The target, a MerR family DNA-binding transcriptional regulator from Actinomycetes (possibly just one domain): MAESLLDIAEVAERSGLAPSALRFYENRGLIASAGRNGLRRTYRPEVLDRLALIACARGAGFTIAEIARFLLATPDDTKLRAHMAEKARALEEDIARLTRMRDGLRHASTCMHEPLVECPDFKHSFRRSAALTEPSPGR

The starting design, an 83-residue minibinder: SEEVEELIEKIEELAEEIKERAEAGELSEEVAQEILAQFKENLDRLYELDPEAVADQAFDRMYRILLAVDEEFADKIFERLFQ

Predicted complex (target, then binder):
């Protein structure tokens, strides 16, 4: 038994998930309870790391069924690993887009154009965030 | 407490409604989602008030009812609502 077990309310609070979501995950085999303390269901603290992994995978667009496979996967599952790489590439595109938007807003906060939306650098950042209209130029 | 008793009664009512509709062949995805959204709201409130064994039993009953309809059906709705 772990030295410090958490009840379902503590896990919910610390993970940001509703207790009903934790029960659903348990029924799907994504997490496991450690037993009960009286009437209260308990979990090992390591469940929080598992829940963070599940949240990350769901944020990347994996379904619960795909995550269940992922939790059992070995390096031999080349299709799943290729799918993971594809999800990572999509996130990289999102990061690049948000970075350009952040840079545009940061510039606009110091820009003297009237109105601010007519700033060329702001308009450029917004265009790049919205579409793939300008290929990377050479140096 | 009185709030706990009211929550348990509502939860049981919602579970019976979904069971009856399922048995009658009248449980669409939309209807199931509506009933389960109310169920989830009351169930999570019940968990906050600390009767975990009762809340666990209620969740297990509702999940079994939906699994009896179809496993993919149950998973789809639960995945959407229970995050």
């Amino acid at each position: 038994m772990a030295e410090s077990l958490l009840d379902i309310a503590e896990v919910a609070e610390r993970s940001g998930l509703a207790p009903s979501a934790l029960r659903f995950y348990e029924n799907r085999g994504l997490i496991a309870s450690a037993g009960r303390n009286g009437l209260r269901r308990t979990y090992r603290p390591e469940v929080l790391d598992r829940l963070a992994l599940i949240a990350c995978a769901r944020g990347a667009g994996f379904t619960i069924a795909e995550i269940a496979r992922f939790l059992l996967a070995t390096p031999d599952d080349t299709k799943l690993r290729a799918h993971m790489a594809e999800k990572a590439r999509a996130l990289e595109e999102d990061i690049a887009r948000l970075t350009r938007m952040r840079d545009g807003l940061r510039h606009a906060s110091t820009c003297m154009h009237e109105p601010l939306v007519e700033c060329p650098d702001f308009k450029h950042s917004f265009r790049r965030s919205a579409a793939l209209t300008e290929p990377s130029p050479g140096r | 407490s009185e709030e706990v008793e009211e929550l348990i009664e509502k939860i049981e009512e919602l579970a019976e409604e979904i069971k009856e509709r399922a048995e009658a062949g009248e449980l669409s995805e939309e209807v199931a989602q509506e009933i389960l959204a109310q169920f989830k709201e009351n169930l999570d409130r019940l968990y906050e008030l600390d009767p975990e064994a009762v809340a666990d039993q209620a969740f297990d009953r509702m999940y079994r009812i939906l699994l009896a309809v179809d496993e993919e059906f149950a998973d789809k709705i639960f995945e959407r609502l229970f995050q």

The site combines a helical surface, including I8, P19, S20, A21, F24 and I64, with many arginines: R23, R28 and R58 on helices, and R36, R40 and R41 on strands. The binder faces it with helices 2, 3 and 4 and its tail. Every structure and binding effect here is a computational prediction, not a measurement.

Round 1 tries Y47→R on binder helix 2, where the tyrosine rests against target I8 and P19. The predicted loss is large, and the variant has no reliable placement on the target. Arginine probably serves this nonpolar patch less well than a ring, and it adds positive charge near an already basic surface.

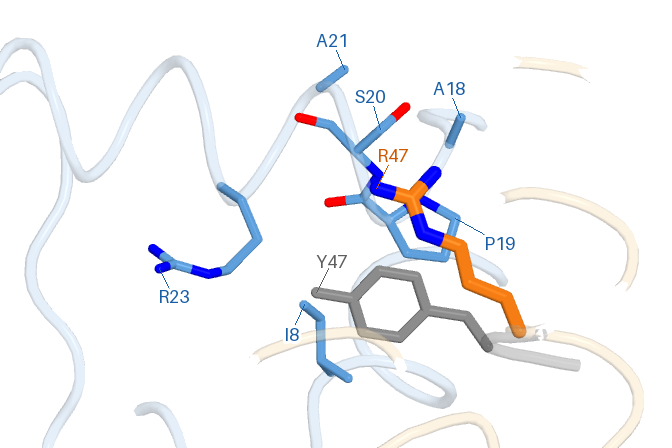
Y47→R near target I8 and P19, with the old side chain gray, the new one orange and target residues blue. Dashes in these pictures mark polar contacts in a single prediction; a bond that most other predictions lack is treated as absent in the text.

Round 2 pairs F78→R with F82→Q. Binder F78, on helix 4, leans on target F24, while F82 in the tail covers S20, A21 and F24. The modelled interaction gets much weaker, with no convincing complex. Stripping both rings from around F24 could be responsible, though this round cannot apportion the damage.

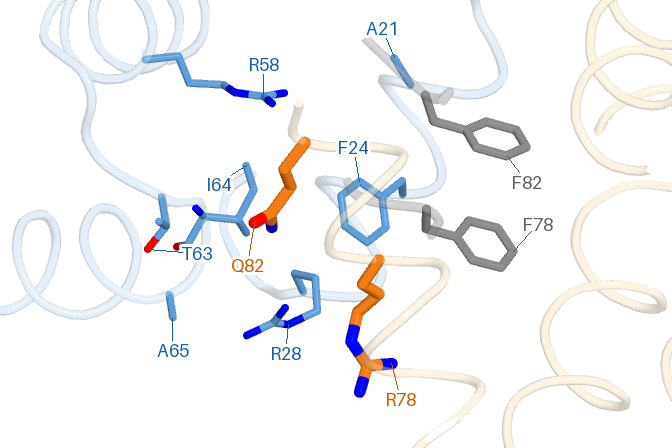
F78→R and F82→Q around target A21 and F24.

Round 3 takes F82→Q alone, replacing the ring over target S20, A21 and F24. It is predicted to be tolerated, without displacing the starting design as the running best. Glutamine keeps only the A21 contact. That ring therefore looks dispensable, which points to F78→R, alone or in combination, as the trouble in round 2.

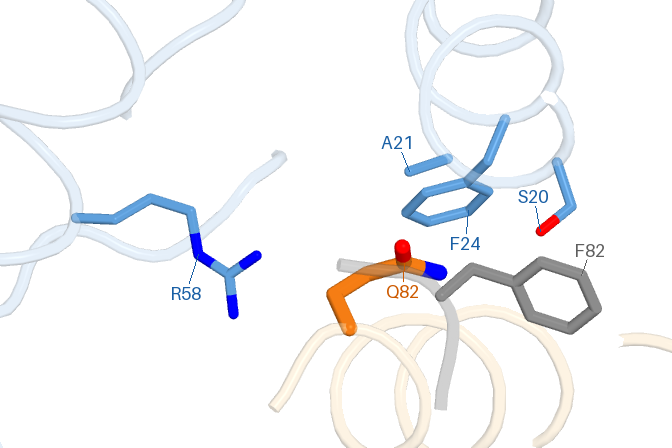
F82→Q beside target S20, A21 and F24.

Round 4 combines A53→I, D60→A, F78→H and E79→D. On binder helix 3, A53 grazes target R36 and L39, and D60 forms a salt bridge with R23. On helix 4, F78 touches F24, while E79 lies against F24 and I64 and makes hydrogen bonds involving the backbone at R58 and I64. The set is computed to be strongly unfavorable, and docking becomes uncertain. Losing a charge pair while disturbing the F24 patch is a plausible cause.

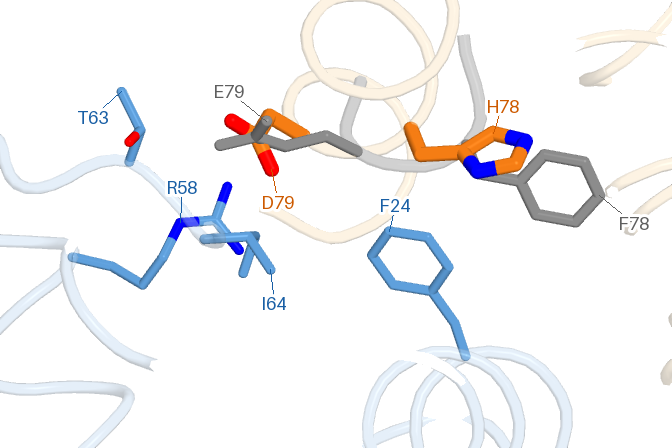
E79→D and F78→H near target F24, R58 and I64.

In round 5, E71→Q alters a helix 4 residue with no lasting target contact. The substitution is predicted to boost binding and joins the running best. Q71 now lies against target R28. Why a neutral amide should outdo an acid beside arginine is unclear, though it may ease repulsion with nearby binder D75.

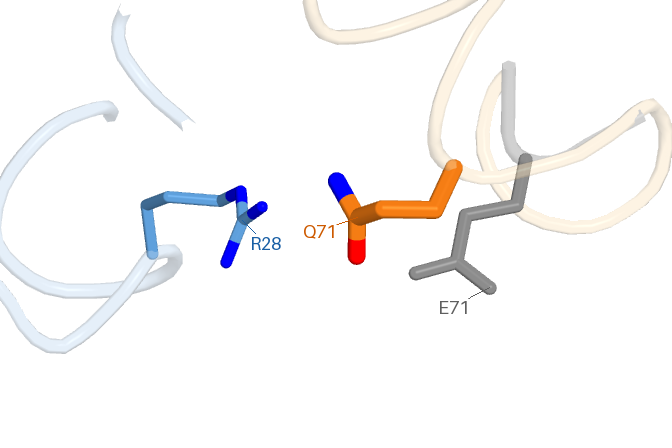
E71→Q beside target R28.

Round 6 applies the same kind of change to the binder's salt bridge with target R23, through D60→N. Here the modelled interaction gets weaker. Asparagine still hydrogen-bonds to R23, but the charge pairing is gone, which probably accounts for some of the cost. Binder Q71 and D75 also stop packing against R28.

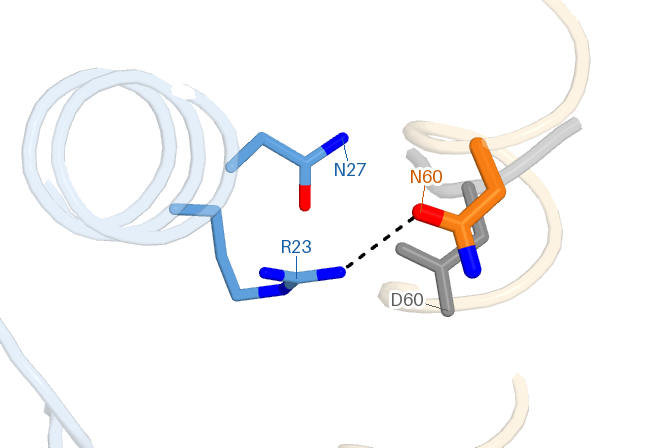
D60→N with target R23 and N27.

Round 7 makes D56→T in helix 3, where the aspartate bridges to target R23, R36 and R41. This is predicted to be severely damaging, and no dependable binding mode emerges. A short, neutral threonine presumably cannot satisfy the clustered positive charges that the carboxylate holds together.

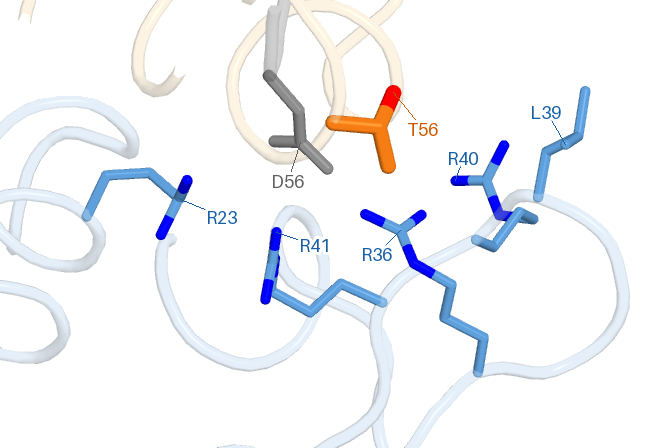
D56→T among target R23, R36 and R41.

Round 8 revisits D60→N, at the salt bridge to target R23, together with A53→R, where the alanine just brushes L39. Predicted binding is essentially unchanged, and neither substitution is kept. N60 again hydrogen-bonds to R23, while R53 finds no regular partner. The arginine seems to offset the cost seen in round 6, but the contacts do not show how.

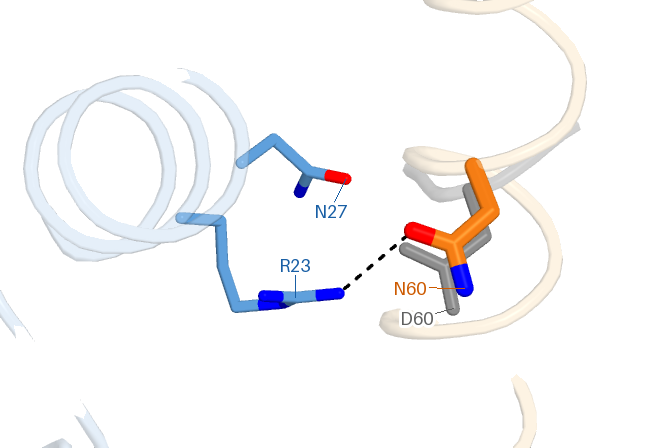
D60→N next to target R23 and N27.

Round 9 brings D75→P and F82→H. Binder D75 forms a salt bridge with target R28, and F82 covers S20, A21 and F24, its backbone bonding to R58. The result is a large predicted loss, without a trustworthy pose. Proline is the likelier culprit, since it removes the charge and can distort helix 4, but neither change is tested alone.

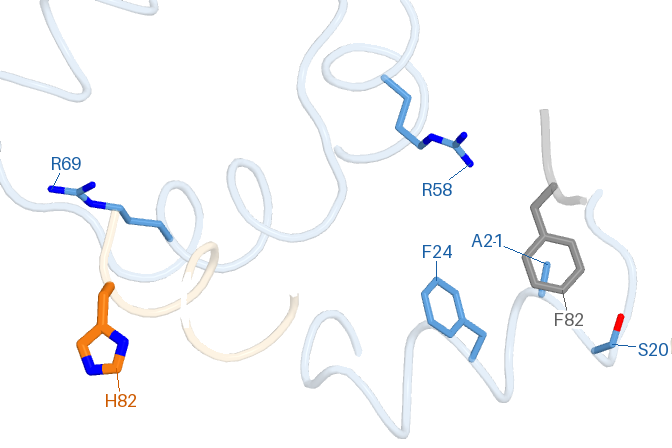
F82→H near target S20, A21, F24 and R58.

In round 10, Y47→I accompanies E52→W. The tyrosine touches target I8, P19 and R23. The glutamate, on helix 3, contacts I8, pairs with R40 and hydrogen-bonds to the backbone of R41. Together they are predicted to diminish binding sharply, leaving the binder's position unresolved. Isoleucine may lack the tyrosine's reach, and tryptophan may crowd the strand.

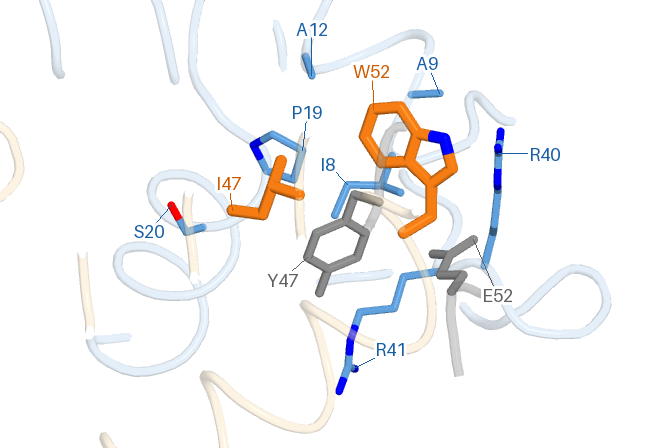
E52→W and Y47→I near target I8, P19, R40 and R41.

Round 11 tests D75→N, at the acid paired with target R28. The substitution is computed to be unfavorable. N75 hardly reaches R28, and binder Q71, Y63 and Y47 lose packing against R28, N27 and R23, respectively, despite some new contacts elsewhere. Because asparagine nearly matches aspartate in shape, the charge is probably what matters.

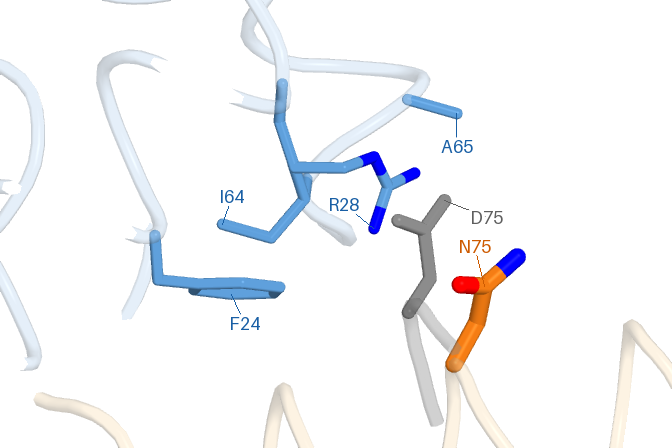
D75→N beside target R28.

Round 12 introduces D44→W on helix 2. The aspartate touches target P19 and hydrogen-bonds to both the side chain and backbone of S20. The modelled interaction gets far weaker, and no clear pose is found. A bulky indole likely fits poorly this close to the start of the target helix, and it cannot accept those hydrogen bonds.

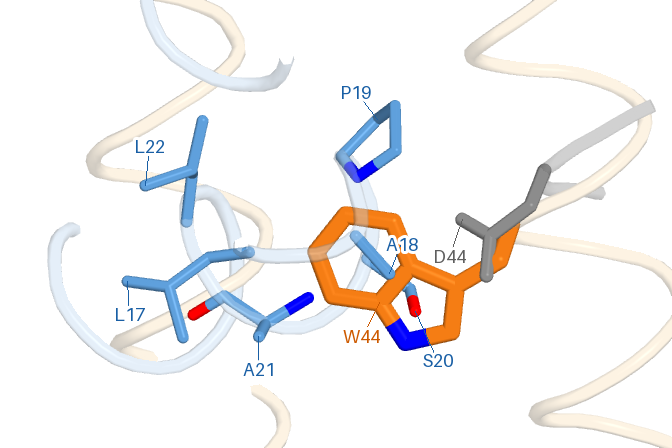
D44→W near target A18, P19 and S20.

Round 13 joins Q71→S, at the contact with target R28, to F82→P, at the contacts with S20, A21, F24 and R58. The pair is predicted to be very damaging. Neither new residue holds on to the target, and binder Y47 slips off R23. Serine may be too short for R28, while proline may reshape the tail in a way that glutamine does not.

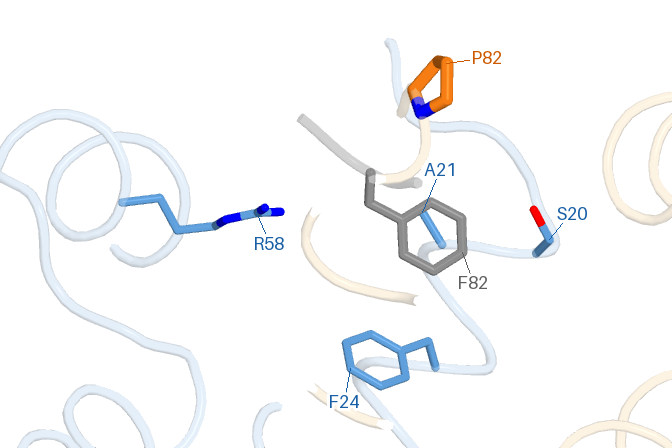
F82→P near target S20, A21, F24 and R58.

Round 14 makes F59→L and D60→E in helix 3, where F59 sits against target R23 and F24 and D60 pairs with R23. Both look conservative, yet the predicted loss is large and the complex poorly defined. Leucine lacks a flat face to offer arginine and phenylalanine, and glutamate holds its charge farther out, so either could spoil the fit.

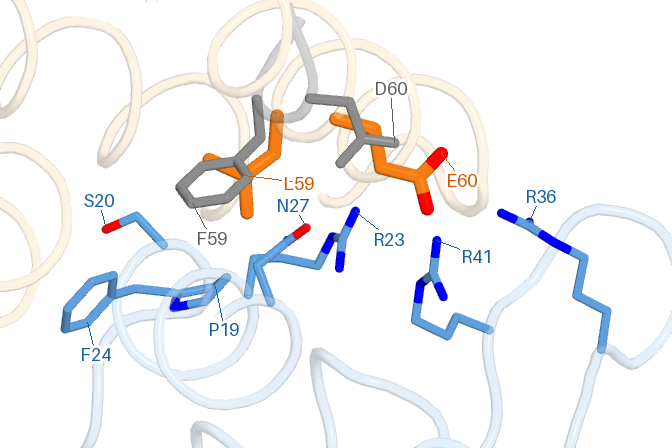
F59→L and D60→E around target R23 and F24.

Round 15 combines L43→T, E52→R, D75→G and F78→L. Binder L43 touches target S20, E52 engages I8, R40 and R41, D75 pairs with R28, and F78 meets F24. This is computed to be highly unfavorable, with no credible docking. The possible causes include a positive charge facing R40, a helix-loosening glycine and the loss of the ring beside F24.

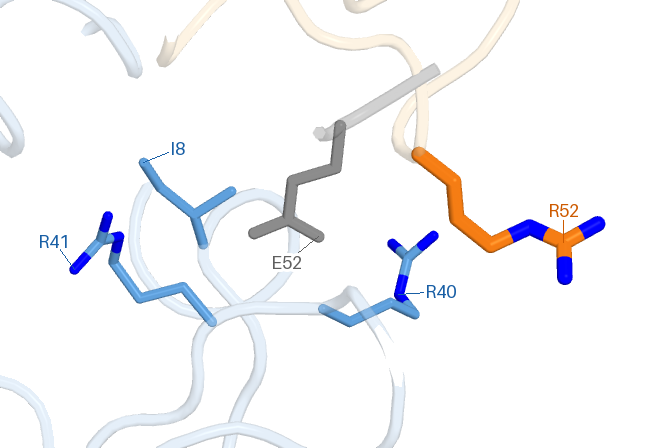
E52→R near target I8, R40 and R41.

Round 16 uses D44→E, lengthening the acid that touches target P19 and hydrogen-bonds to S20. It is predicted to diminish binding greatly, and the binder finds no settled position. The extra methylene may push the carboxylate out of register with S20, leaving a charge poorly accommodated in this setting.

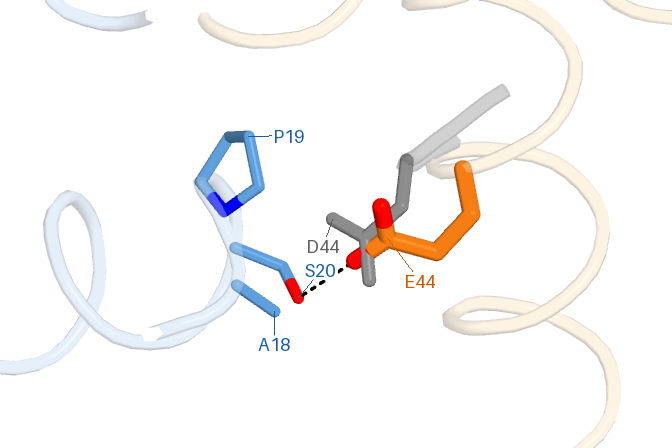
D44→E beside target P19 and S20.

Round 17 pairs P51→E, in a binder loop without steady target contact, with E52→H, at the acid that touches I8, bridges to R40 and bonds to the R41 backbone. The outcome is a predicted gain, and both enter the running best. H52 lies against target L39 and R40, binder D56 adds packing with R41, and E51 stays unpartnered. The imidazole may suit the strand's surface, or removing proline may let the loop adjust. Either way, a salt bridge from position 52 appears optional.

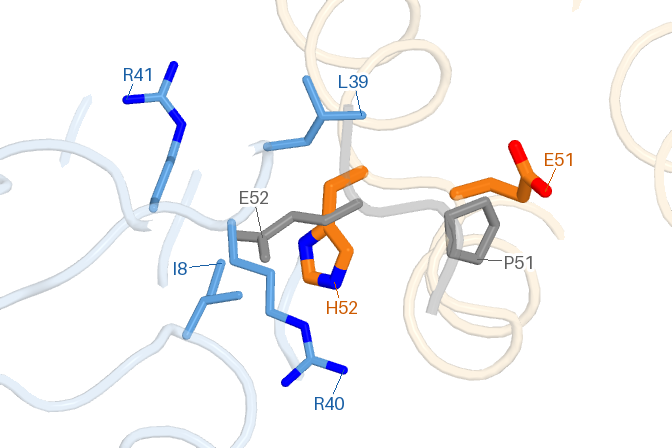
E52→H and P51→E near target L39, R40 and R41.

Round 18 makes D44→W, Y47→W, A53→G and F78→Y. Binder D44 hydrogen-bonds to target S20, Y47 touches P19 and bonds to R23, A53 meets L39, and F78 meets F24. The modelled interaction gets much weaker, and the placement is unreliable. D44→W was already costly alone, so little can be inferred about the other three.

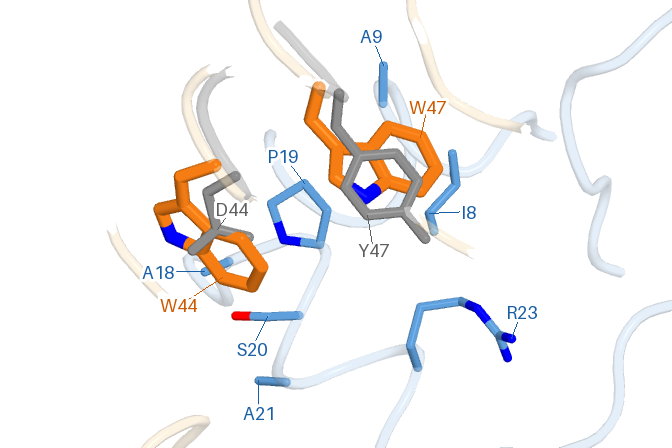
Y47→W and D44→W near target P19, S20 and R23.

Round 19 combines D44→Q, at the hydrogen bonds to target S20, with V31→E, L66→V and I77→V, at binder positions with no persistent target contact. The set is predicted to be advantageous and becomes the running best. Q44 only skims A18 and S20, while binder Y47 leaves R23 to lie against S20 and hydrogen-bond to R41. Glutamine is as long as glutamate, so length alone is unlikely to explain round 16, and a neutral group may leave the S20 bonds more cheaply. The other substitutions could also be adjusting how the binder's helices pack, so none earns individual credit.

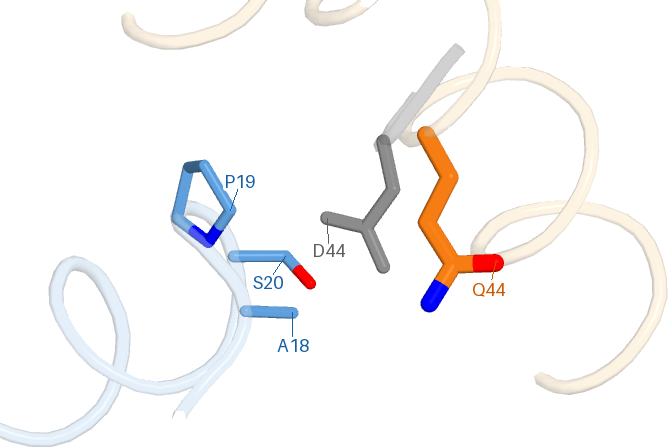
D44→Q near target A18, P19 and S20.

The best design overall carries V31→E, D44→Q, P51→E, E52→H, L66→V, E71→Q and I77→V. It is predicted to bind far better than the start, through a confidently modelled interface.

Its sequence: SEEVEELIEKIEELAEEIKERAEAGELSEEEAQEILAQFKENLQRLYELDEHAVADQAFDRMYRIVLAVDQEFADKVFERLFQ

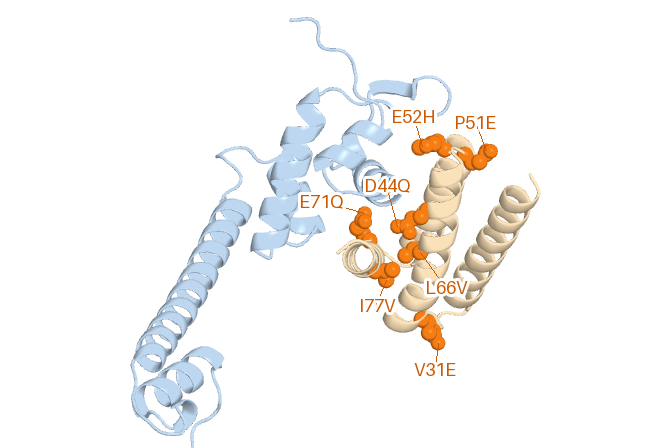
The whole final complex, target pale blue and binder pale orange, with side chains that differ from the start as orange spheres.

For this target, the predictions favor aromatic packing flanked by well-placed acids. Binder D56 faces target R36 and R41, D60 faces R23, and D75 faces R28, and neutralizing any of them alone lowers predicted binding. Binder D50 also pairs with R40 in the final model. Y47 belongs over target P19 and S20, with F59, Y63 and F78 gathered around F24 and E79 beside T63 and I64, although the case for those last four rests on contacts or combined substitutions. F82 is more forgiving, at least toward glutamine.

Not every position wants an acid. Glutamine is favored at binder position 71, as are histidine at 52 and glutamine at 44 alongside their companion changes. The predictions argue against arginine at 47 and tryptophan or glutamate at 44, and, less directly, against arginine at 78 and proline in helix 4 or the tail.